# Antibody mutations against a Brachybacterium PTS lactose transporter subunit IIB

The starting design is an antibody Fv set against PTS lactose transporter subunit IIB from Brachybacterium, or possibly one domain of it. All structures and binding effects described here come from prediction, not experiment.

Target: MRTIAVITSVGSTTSTLIAARIRDHFADQGRDVRVDRYTVMDLLSTDVSADVAVSTLELPTSLGMPVVSGMPLVLETSPDRTLEEIAHHLDQLDPSDR

Starting design: VH: EVQLLESGGGLVQPGGSLRLSCAASGFTFYVLALNWVRQAPGKGLEWVSSIMVFDGSTYYADSLKGRFTISRDNSKNTLYLQMNSLRAEDTAVYYCARVMVRSEMIWGQGTLVTVSS VL: QSVLTQPPSASGTPGQRVTISCTGTSSDSYEKRPVSWYQQLPGTAPKLLIYGNNRRPSGVPNRFSGSKSGTSASLAISGLRSEDFADYYCGTFDTSLARTVFGGGTRLEIK

Predicted complex (target, then binder):
Amino acid sequence: MRTIAVITSVGSTTSTLIAARIRDHFADQGRDVRVDRYTVMDLLSTDVSADVAVSTLELPTSLGMPVVSGMPLVLETSPDRTLEEIAHHLDQLDPSDR
Amino acid sequence: EVQLLESGGGLVQPGGSLRLSCAASGFTFYVLALNWVRQAPGKGLEWVSSIMVFDGSTYYADSLKGRFTISRDNSKNTLYLQMNSLRAEDTAVYYCARVMVRSEMIWGQGTLVTVSS
Amino acid sequence: QSVLTQPPSASGTPGQRVTISCTGTSSDSYEKRPVSWYQQLPGTAPKLLIYGNNRRPSGVPNRFSGSKSGTSASLAISGLRSEDFADYYCGTFDTSLARTVFGGGTRLEIK
């Protein structure tokens, strides 16, 4: 199962909306994904691990996963392109893991 | 390469003030927090203060509240520590550090503060 | 108050393996927090060795490794060399207090 981390500065309706849009998109495609929400404070104090991050902030490369901007999903300024970018990162991983 | 360089240390009398600076160069990626950490001669590491980059919130060690103020000037890419009412026990090397995910800290070189009469 | 306990000293012989422990309590949610390790050579600033319990930054040799189980984290150093003489500190971020916490440090001697 592929995993997506939604990262925002604080827990908010914004992070809930981003997560819901992502879940709906992959469910519509019949793809099984787990979407978890995190804050910046969680990044300091937990070992966040996911296949791709969707973030409203710029994040350090030591995060160790690809980062896609979540702002187009919030602003609705090209949400389909953002969702396609997320899917692209997931597709580049070894599919033999199922 | 990101480098952190502290300055502003020196000799000061008890009750005096100093402002420490930490200049960042080569800073190309977002950090989550900036810390001041100190080390008294022959002692361990002691956290002093943090500033969260995303919202500017500040935090201080309980024993230092009211005497020290952390701040940041984003236009100069510089972190500050204003230290007032200095005491002999504040004598230490003061390090700035950038804080990244999973408790990752990258340290500067340190600046020595000596408080004595 | 510090809740991370390290032994004040450790020793080993060249070529051997040593471990340094860092123990917290379950009451502070330490079991879930990533632990980092820092090497401080005499007269120098601390240098990151391990973050995220077991993650090694670029440029740190693989003879340095980290692990964490329950309330205890460990730094392991294999193939000990005279240049490993240093103080070693563990650290973690405590979200409930919004602060970084360090262990008391361990002086490693190579005999």

Numbering runs sequentially along each chain. Heavy-chain CDR-H3 lies across target Leu43, Leu44, Pro60 and Leu63, while CDR-H2 meets Ser9, Val40 and Leu44. The light chain covers target Met41 and Leu44 through Asp47. Each mutant is made from, and compared with, the incumbent: the best design so far.

## Heavy-chain Glu104→Ala + light-chain Arg55→Leu

What happens when Glu104, hydrogen-bonded to target Ser62, and Arg55, salt-bridged to target Asp47, both become nonpolar? The mutant is far less likely to bind, by the model. It cannot be placed reliably on the target, so its contacts are unknown and neither mutation can be singled out.

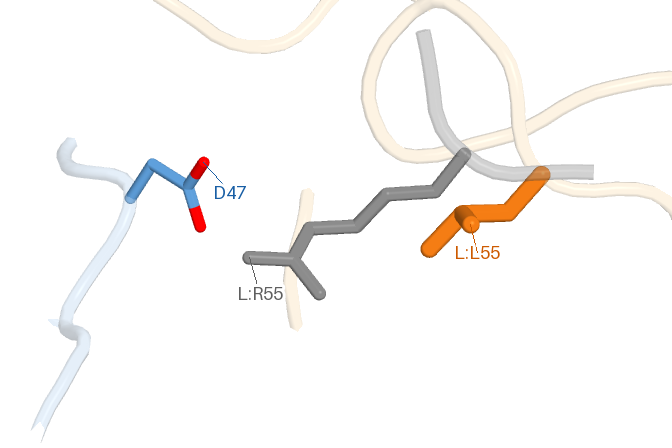
Light-chain Arg55→Leu with target Asp47; close-ups show old side chains in gray, new ones in orange and target residues in blue. Throughout, dashed lines are the polar contacts of just the one model drawn; only those that persist from model to model count as bonds in the text.

## Light-chain Pro34→Val

How does valine compare with this CDR-L1 proline, which rests against target Ser45, Thr46 and Asp47? It is computed to be strongly favorable, and the mutant becomes the incumbent. Val34 keeps those neighbors and adds a backbone hydrogen bond with Ser45. Proline has no amide hydrogen to donate, so freeing the backbone probably explains the gain.

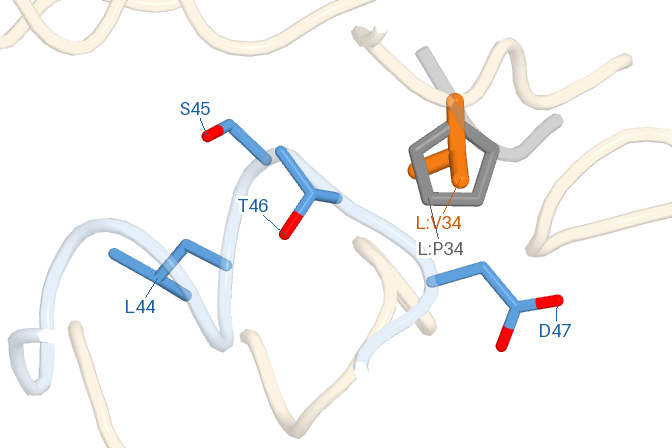
Light-chain Pro34→Val beside target Leu44 through Asp47.

## Heavy-chain Tyr59→Trp + light-chain Arg33→Ser

Tyr59 now touches target Met41, and Arg33 grazes Ser45; does replacing them matter? Predicted binding is about unchanged, and the incumbent stays. Trp59 finds no lasting contact and Ser33 remains marginal, suggesting that both positions are peripheral.

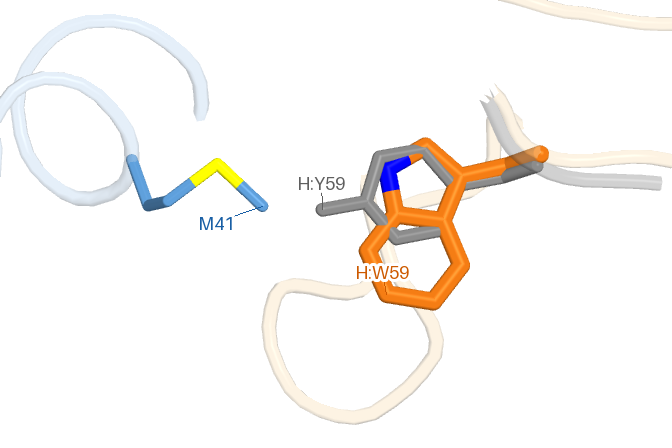
Heavy-chain Tyr59→Trp with target Met41.

## Heavy-chain Arg102→Ser + light-chain Phe93→Leu

Arg102 salt-bridges target Asp47 and hydrogen-bonds to the backbone of Leu43, Val48 and Leu63, while Phe93 contacts Met41, Leu44 and Ser45. What do smaller residues do here? The pair is computed to be unfavorable and is dropped. Ser102 retains only the backbone bond with Leu43, and Leu93 loses Met41. The arginine's polar network seems the larger loss, though it is not tested alone.

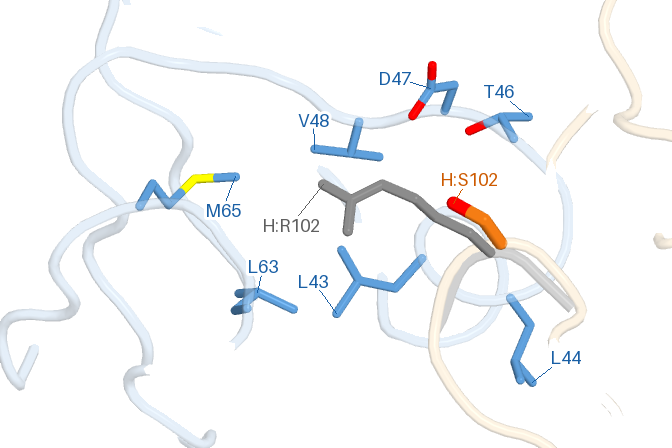
Heavy-chain Arg102→Ser amid target Leu43, Asp47, Val48 and Leu63.

## Heavy-chain Tyr30→Ser

What comes of removing the ring that leans on target Pro60? The model finds no clear difference, so tyrosine stays. Ser30 only brushes Pro60, implying that this contact contributes little.

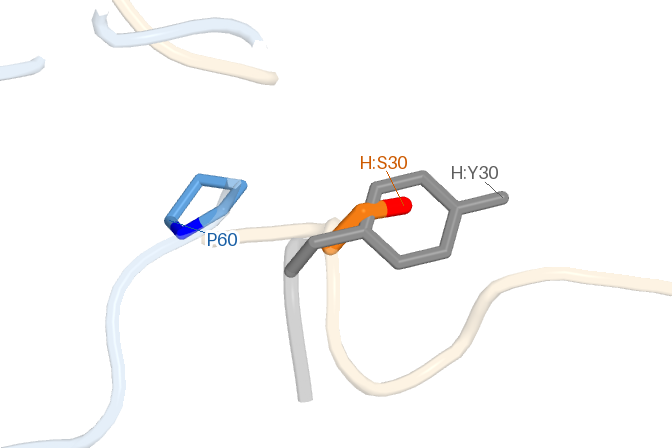
Heavy-chain Tyr30→Ser near target Pro60.

## Heavy-chain Phe54→His + Val101→Pro

Phe54 sits against target Ser9 and Leu57, and Val101 against Leu43 and Leu63; how do their replacements fare? By the model, the mutant is more likely to bind, and both mutations carry forward. His54 adds Val40 to its neighbors, and Pro101 trades Leu43 for Pro60. Histidine may suit a partly polar site and proline may stiffen CDR-H3, but their effects cannot be separated.

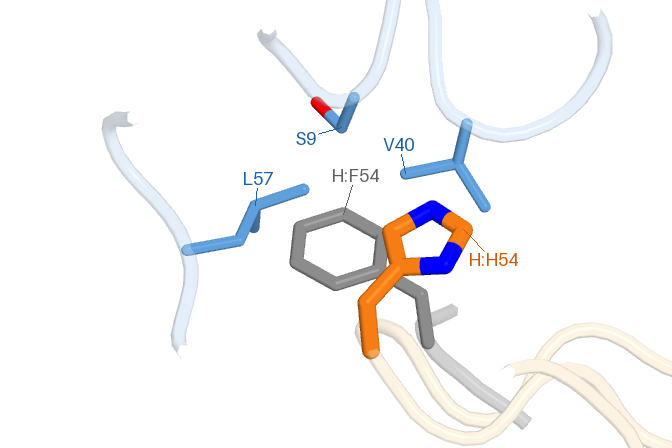
Heavy-chain Phe54→His among target Ser9, Val40 and Leu57.

## Heavy-chain Ser103→Arg + light-chain Ala98→Tyr

Ser103 bonds to the backbone of target Leu44 through both main chain and hydroxyl, while Ala98 scarcely reaches Met41. What does added bulk do? It is computed to be unfavorable, leaving the incumbent in place. Tyr98 gains contact with Met41, but Arg103 loses its hydrogen bonds to Leu44. A long, charged side chain may fit poorly beside that leucine.

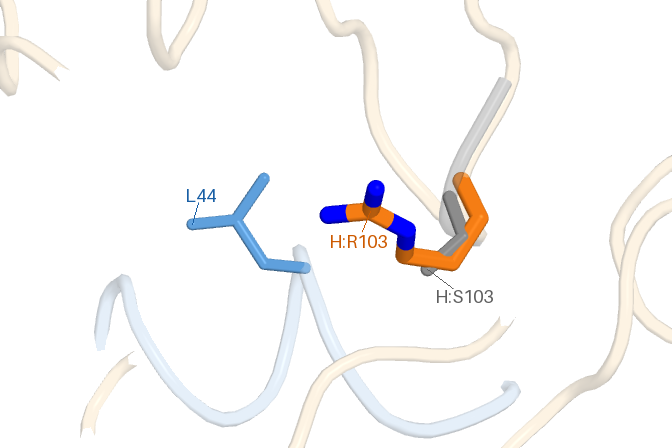
Heavy-chain Ser103→Arg beside target Leu44.

## Heavy-chain Ser103→Val + light-chain Val34→Ser

What if the serine bonded to target Leu44 and the valine bonded to Ser45, alongside Thr46 and Asp47, trade identities? This mutant is less likely to bind, by the model, and is set aside. Both main-chain bonds survive. Val103 lacks the hydroxyl, while Ser34 bonds to the Asp47 backbone instead of nestling against that residue. Either lost interaction could contribute.

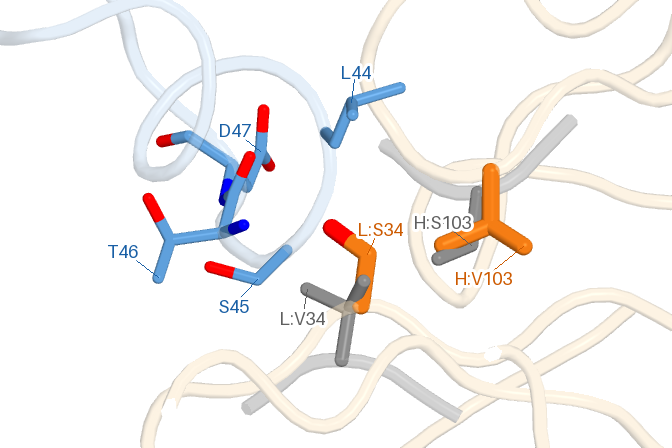
Light-chain Val34→Ser + heavy-chain Ser103→Val along target Leu44 through Asp47.

## Heavy-chain Leu32→Arg + light-chain Val34→Ile

Leu32 lies among target Leu43, Leu44 and Pro60, and Val34 follows Ser45 through Asp47; how does the interface take these substitutions? The computed effect is strongly unfavorable, and neither is kept. Ile34 preserves valine's contacts, but Arg32 hardly reaches Leu44, and heavy-chain Val99 loses that leucine. A charge in this hydrophobic patch is the likelier cause.

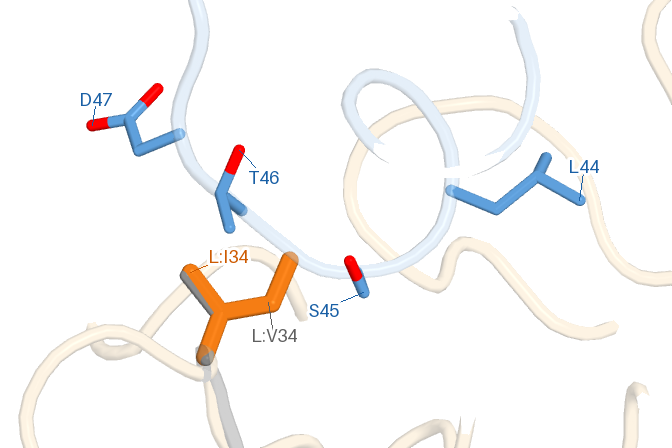
Light-chain Val34→Ile beside target Leu44 through Asp47.

## Heavy-chain Tyr30→Ser

With Tyr30 now against target Glu58, what does serine do? Predicted binding again holds about level, and the incumbent remains. Ser30 just skims Pro60, so the ring appears dispensable here too.

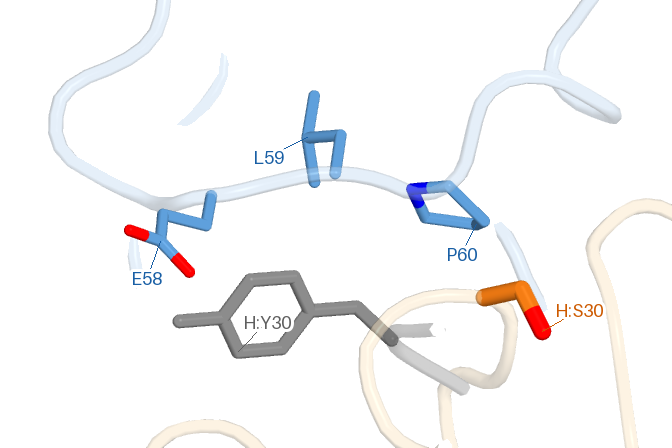
Heavy-chain Tyr30→Ser near target Glu58, Leu59 and Pro60.

## Heavy-chain Phe29→Asp + light-chain Phe93→Ile

Phe29 has no stable target contact, whereas Phe93 meets Met41, Leu44 and Ser45. What follows from replacing both rings? The combination is computed to be favorable and becomes the incumbent. Asp29 reaches Pro60 and hydrogen-bonds to Thr61 and the backbone of Thr61 and Ser62. Ile93 gives up Met41, and heavy-chain His54 gains a hydrogen bond to Ser9. A carboxylate suits backbone amides at the start of a helix, a plausible source of the gain, although Ile93 may share the credit.

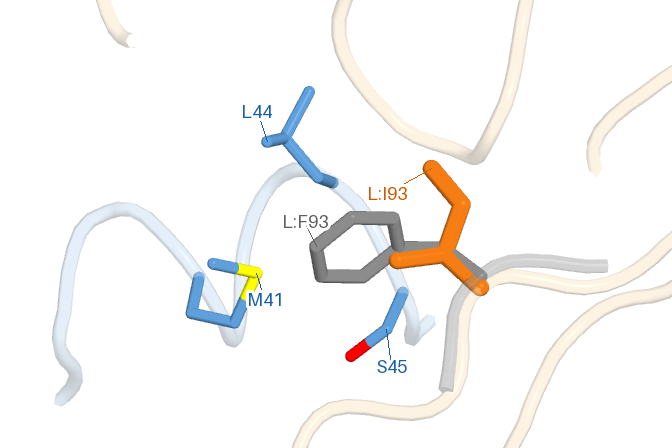
Light-chain Phe93→Ile with target Met41, Leu44 and Ser45.

## Heavy-chain Arg102→His + light-chain Ile93→Asp

How do histidine and aspartate compare with Arg102, which links target Leu43, Asp47, Val48 and Leu63, and Ile93, which touches Leu44 and Ser45? The model makes this mutant less likely to bind, so it is discarded. His102 adds a backbone bond with Leu44 but loses the Asp47 salt bridge and the Leu63 bond. Asp93 keeps its neighbors but puts a charge against Leu44. Both changes could be costly.

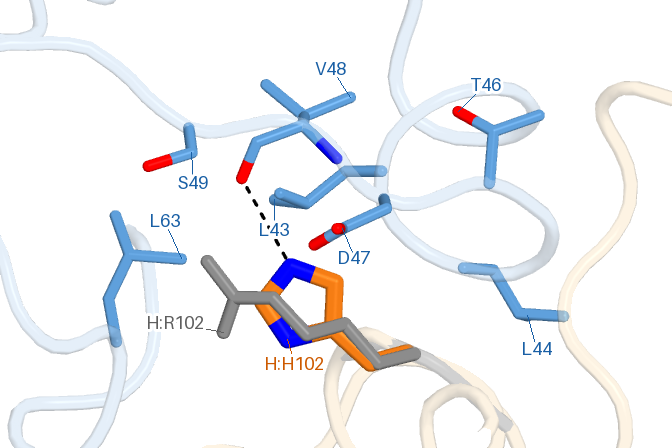
Heavy-chain Arg102→His amid target Leu43, Asp47, Val48 and Leu63.

## Heavy-chain Met52→Trp

What does a large ring do where Met52 meets target Val40, Met41 and Leu44? It is computed to be roughly neutral, and methionine stays. Trp52 touches the same residues, so the site seems to accept bulk without rewarding it.

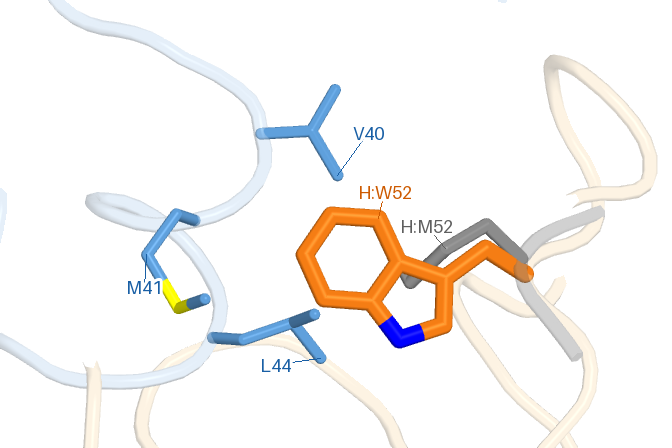
Heavy-chain Met52→Trp against target Val40, Met41 and Leu44.

## Heavy-chain Ser103→Phe + light-chain Arg33→Gln

Ser103 hydrogen-bonds to target Leu44, and Arg33 skirts Ser45 and Thr46; what changes with this pair? Little does, by the model, and the incumbent stands. Phe103 keeps the main-chain bond, Gln33 remains marginal, and heavy-chain Ala33 gains contact with Leu44. The hydroxyl is apparently not essential, and bulk alone does not explain the Arg103 mutant's result.

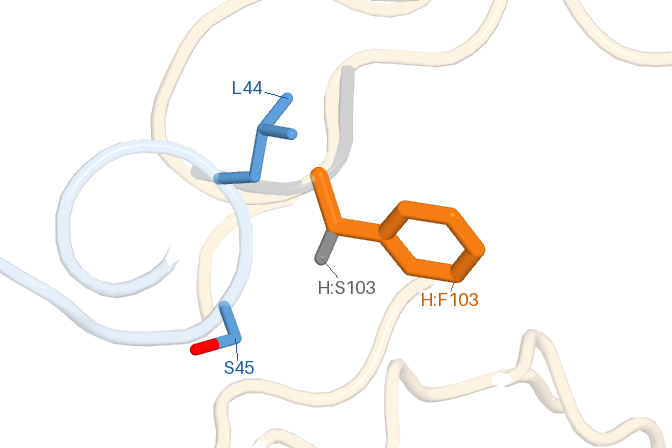
Heavy-chain Ser103→Phe beside target Leu44 and Ser45.

## Light-chain Val34→Leu

How does leucine serve where Val34 bonds to target Ser45 and contacts Thr46 and Asp47? The mutant is about as likely to bind, by the model, so valine is retained. Leu34 keeps the backbone bond and engages Ser45 further, but light-chain Arg55 loses its salt bridge to Asp47. Gains and losses may cancel.

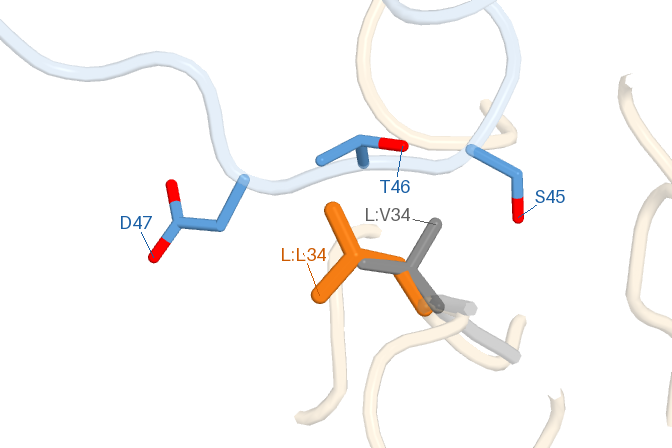
Light-chain Val34→Leu along target Ser45, Thr46 and Asp47.

## Heavy-chain Pro101→Trp + light-chain Thr95→Met

What happens on enlarging Pro101, which lies against target Pro60 and Leu63, and Thr95, which touches Met41? The result is computed to be strongly unfavorable and is not carried forward. Trp101 leaves Pro60 for Leu43, Leu63 and Met65, and Met95 shifts to Ser45. Heavy-chain Asp29 loses Pro60 and its bonds to Thr61, suggesting that the indole pries this part of the interface apart.

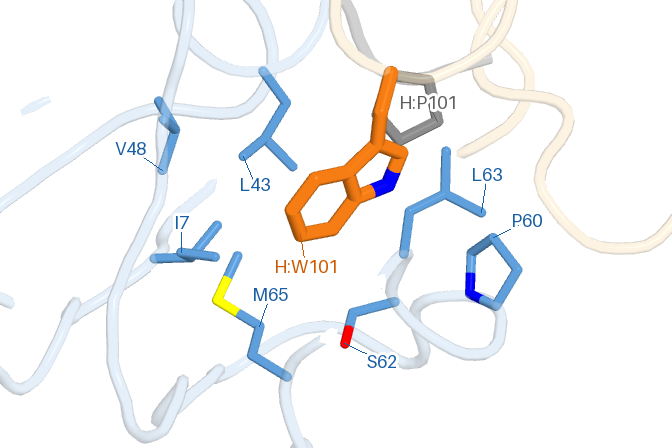
Heavy-chain Pro101→Trp among target Leu43, Pro60, Leu63 and Met65.

## Heavy-chain Tyr30→Phe + light-chain Thr95→Ile

Tyr30 now spans target Glu58 through Pro60, and Thr95 touches Met41; do their hydroxyls matter? Computed binding is essentially the same, and the incumbent stays. Phe30 keeps its neighbors and Ile95 adds Ser45, so neither hydroxyl appears necessary.

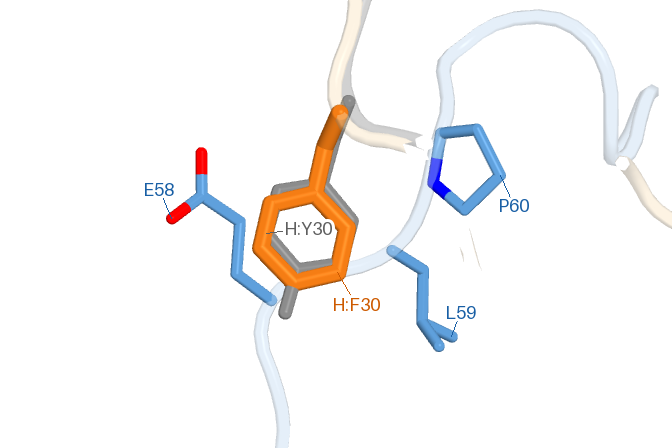
Heavy-chain Tyr30→Phe beside target Glu58, Leu59 and Pro60.

## The overall best design

The best design carries heavy-chain Phe29→Asp + Phe54→His + Val101→Pro and light-chain Pro34→Val + Phe93→Ile. By the model, it is far more likely to bind than the starting design, and its interface is predicted with confidence.

Final design: VH: EVQLLESGGGLVQPGGSLRLSCAASGFTDYVLALNWVRQAPGKGLEWVSSIMVHDGSTYYADSLKGRFTISRDNSKNTLYLQMNSLRAEDTAVYYCARVMPRSEMIWGQGTLVTVSS VL: QSVLTQPPSASGTPGQRVTISCTGTSSDSYEKRVVSWYQQLPGTAPKLLIYGNNRRPSGVPNRFSGSKSGTSASLAISGLRSEDFADYYCGTIDTSLARTVFGGGTRLEIK

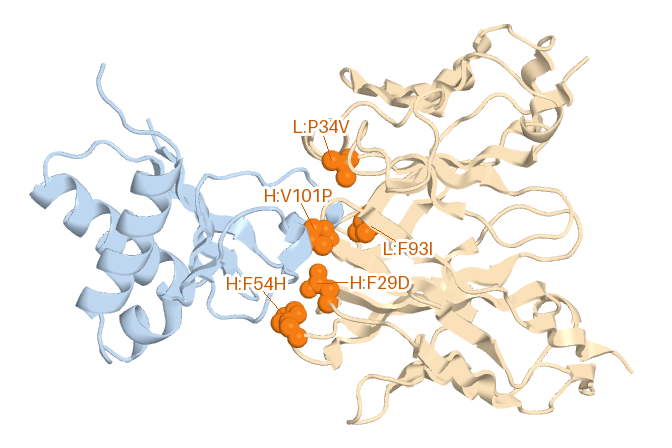
The final complex, with the target in pale blue, the binder in pale orange and side chains that differ from the start as orange spheres.

## What does this target want from a binder?

The predictions favor hydrophobic cover for target Val40, Met41, Leu43 and Leu44, supplied by heavy-chain Leu32, Met52 and Val99 and light-chain Ile93. They also favor backbone pairing with target Leu43 through Ser45, from heavy-chain positions 102 and 103 and light-chain position 34. The clearest single gain comes at that last position, where valine or leucine serves better than proline.

Around this core, the predictions favor heavy-chain Arg102 at target Asp47, Asp29 at Thr61 and Ser62, His54 near Ser9, and a compact residue such as Pro101 between Pro60 and Leu63. These preferences are inferred from paired mutations. Heavy-chain positions 30 and 59 and light-chain position 33 appear tolerant.

The same paired evidence argues against charges beside target Leu44, tryptophan at heavy-chain position 101, shortening heavy-chain Arg102, and making heavy-chain Glu104 and light-chain Arg55 nonpolar together.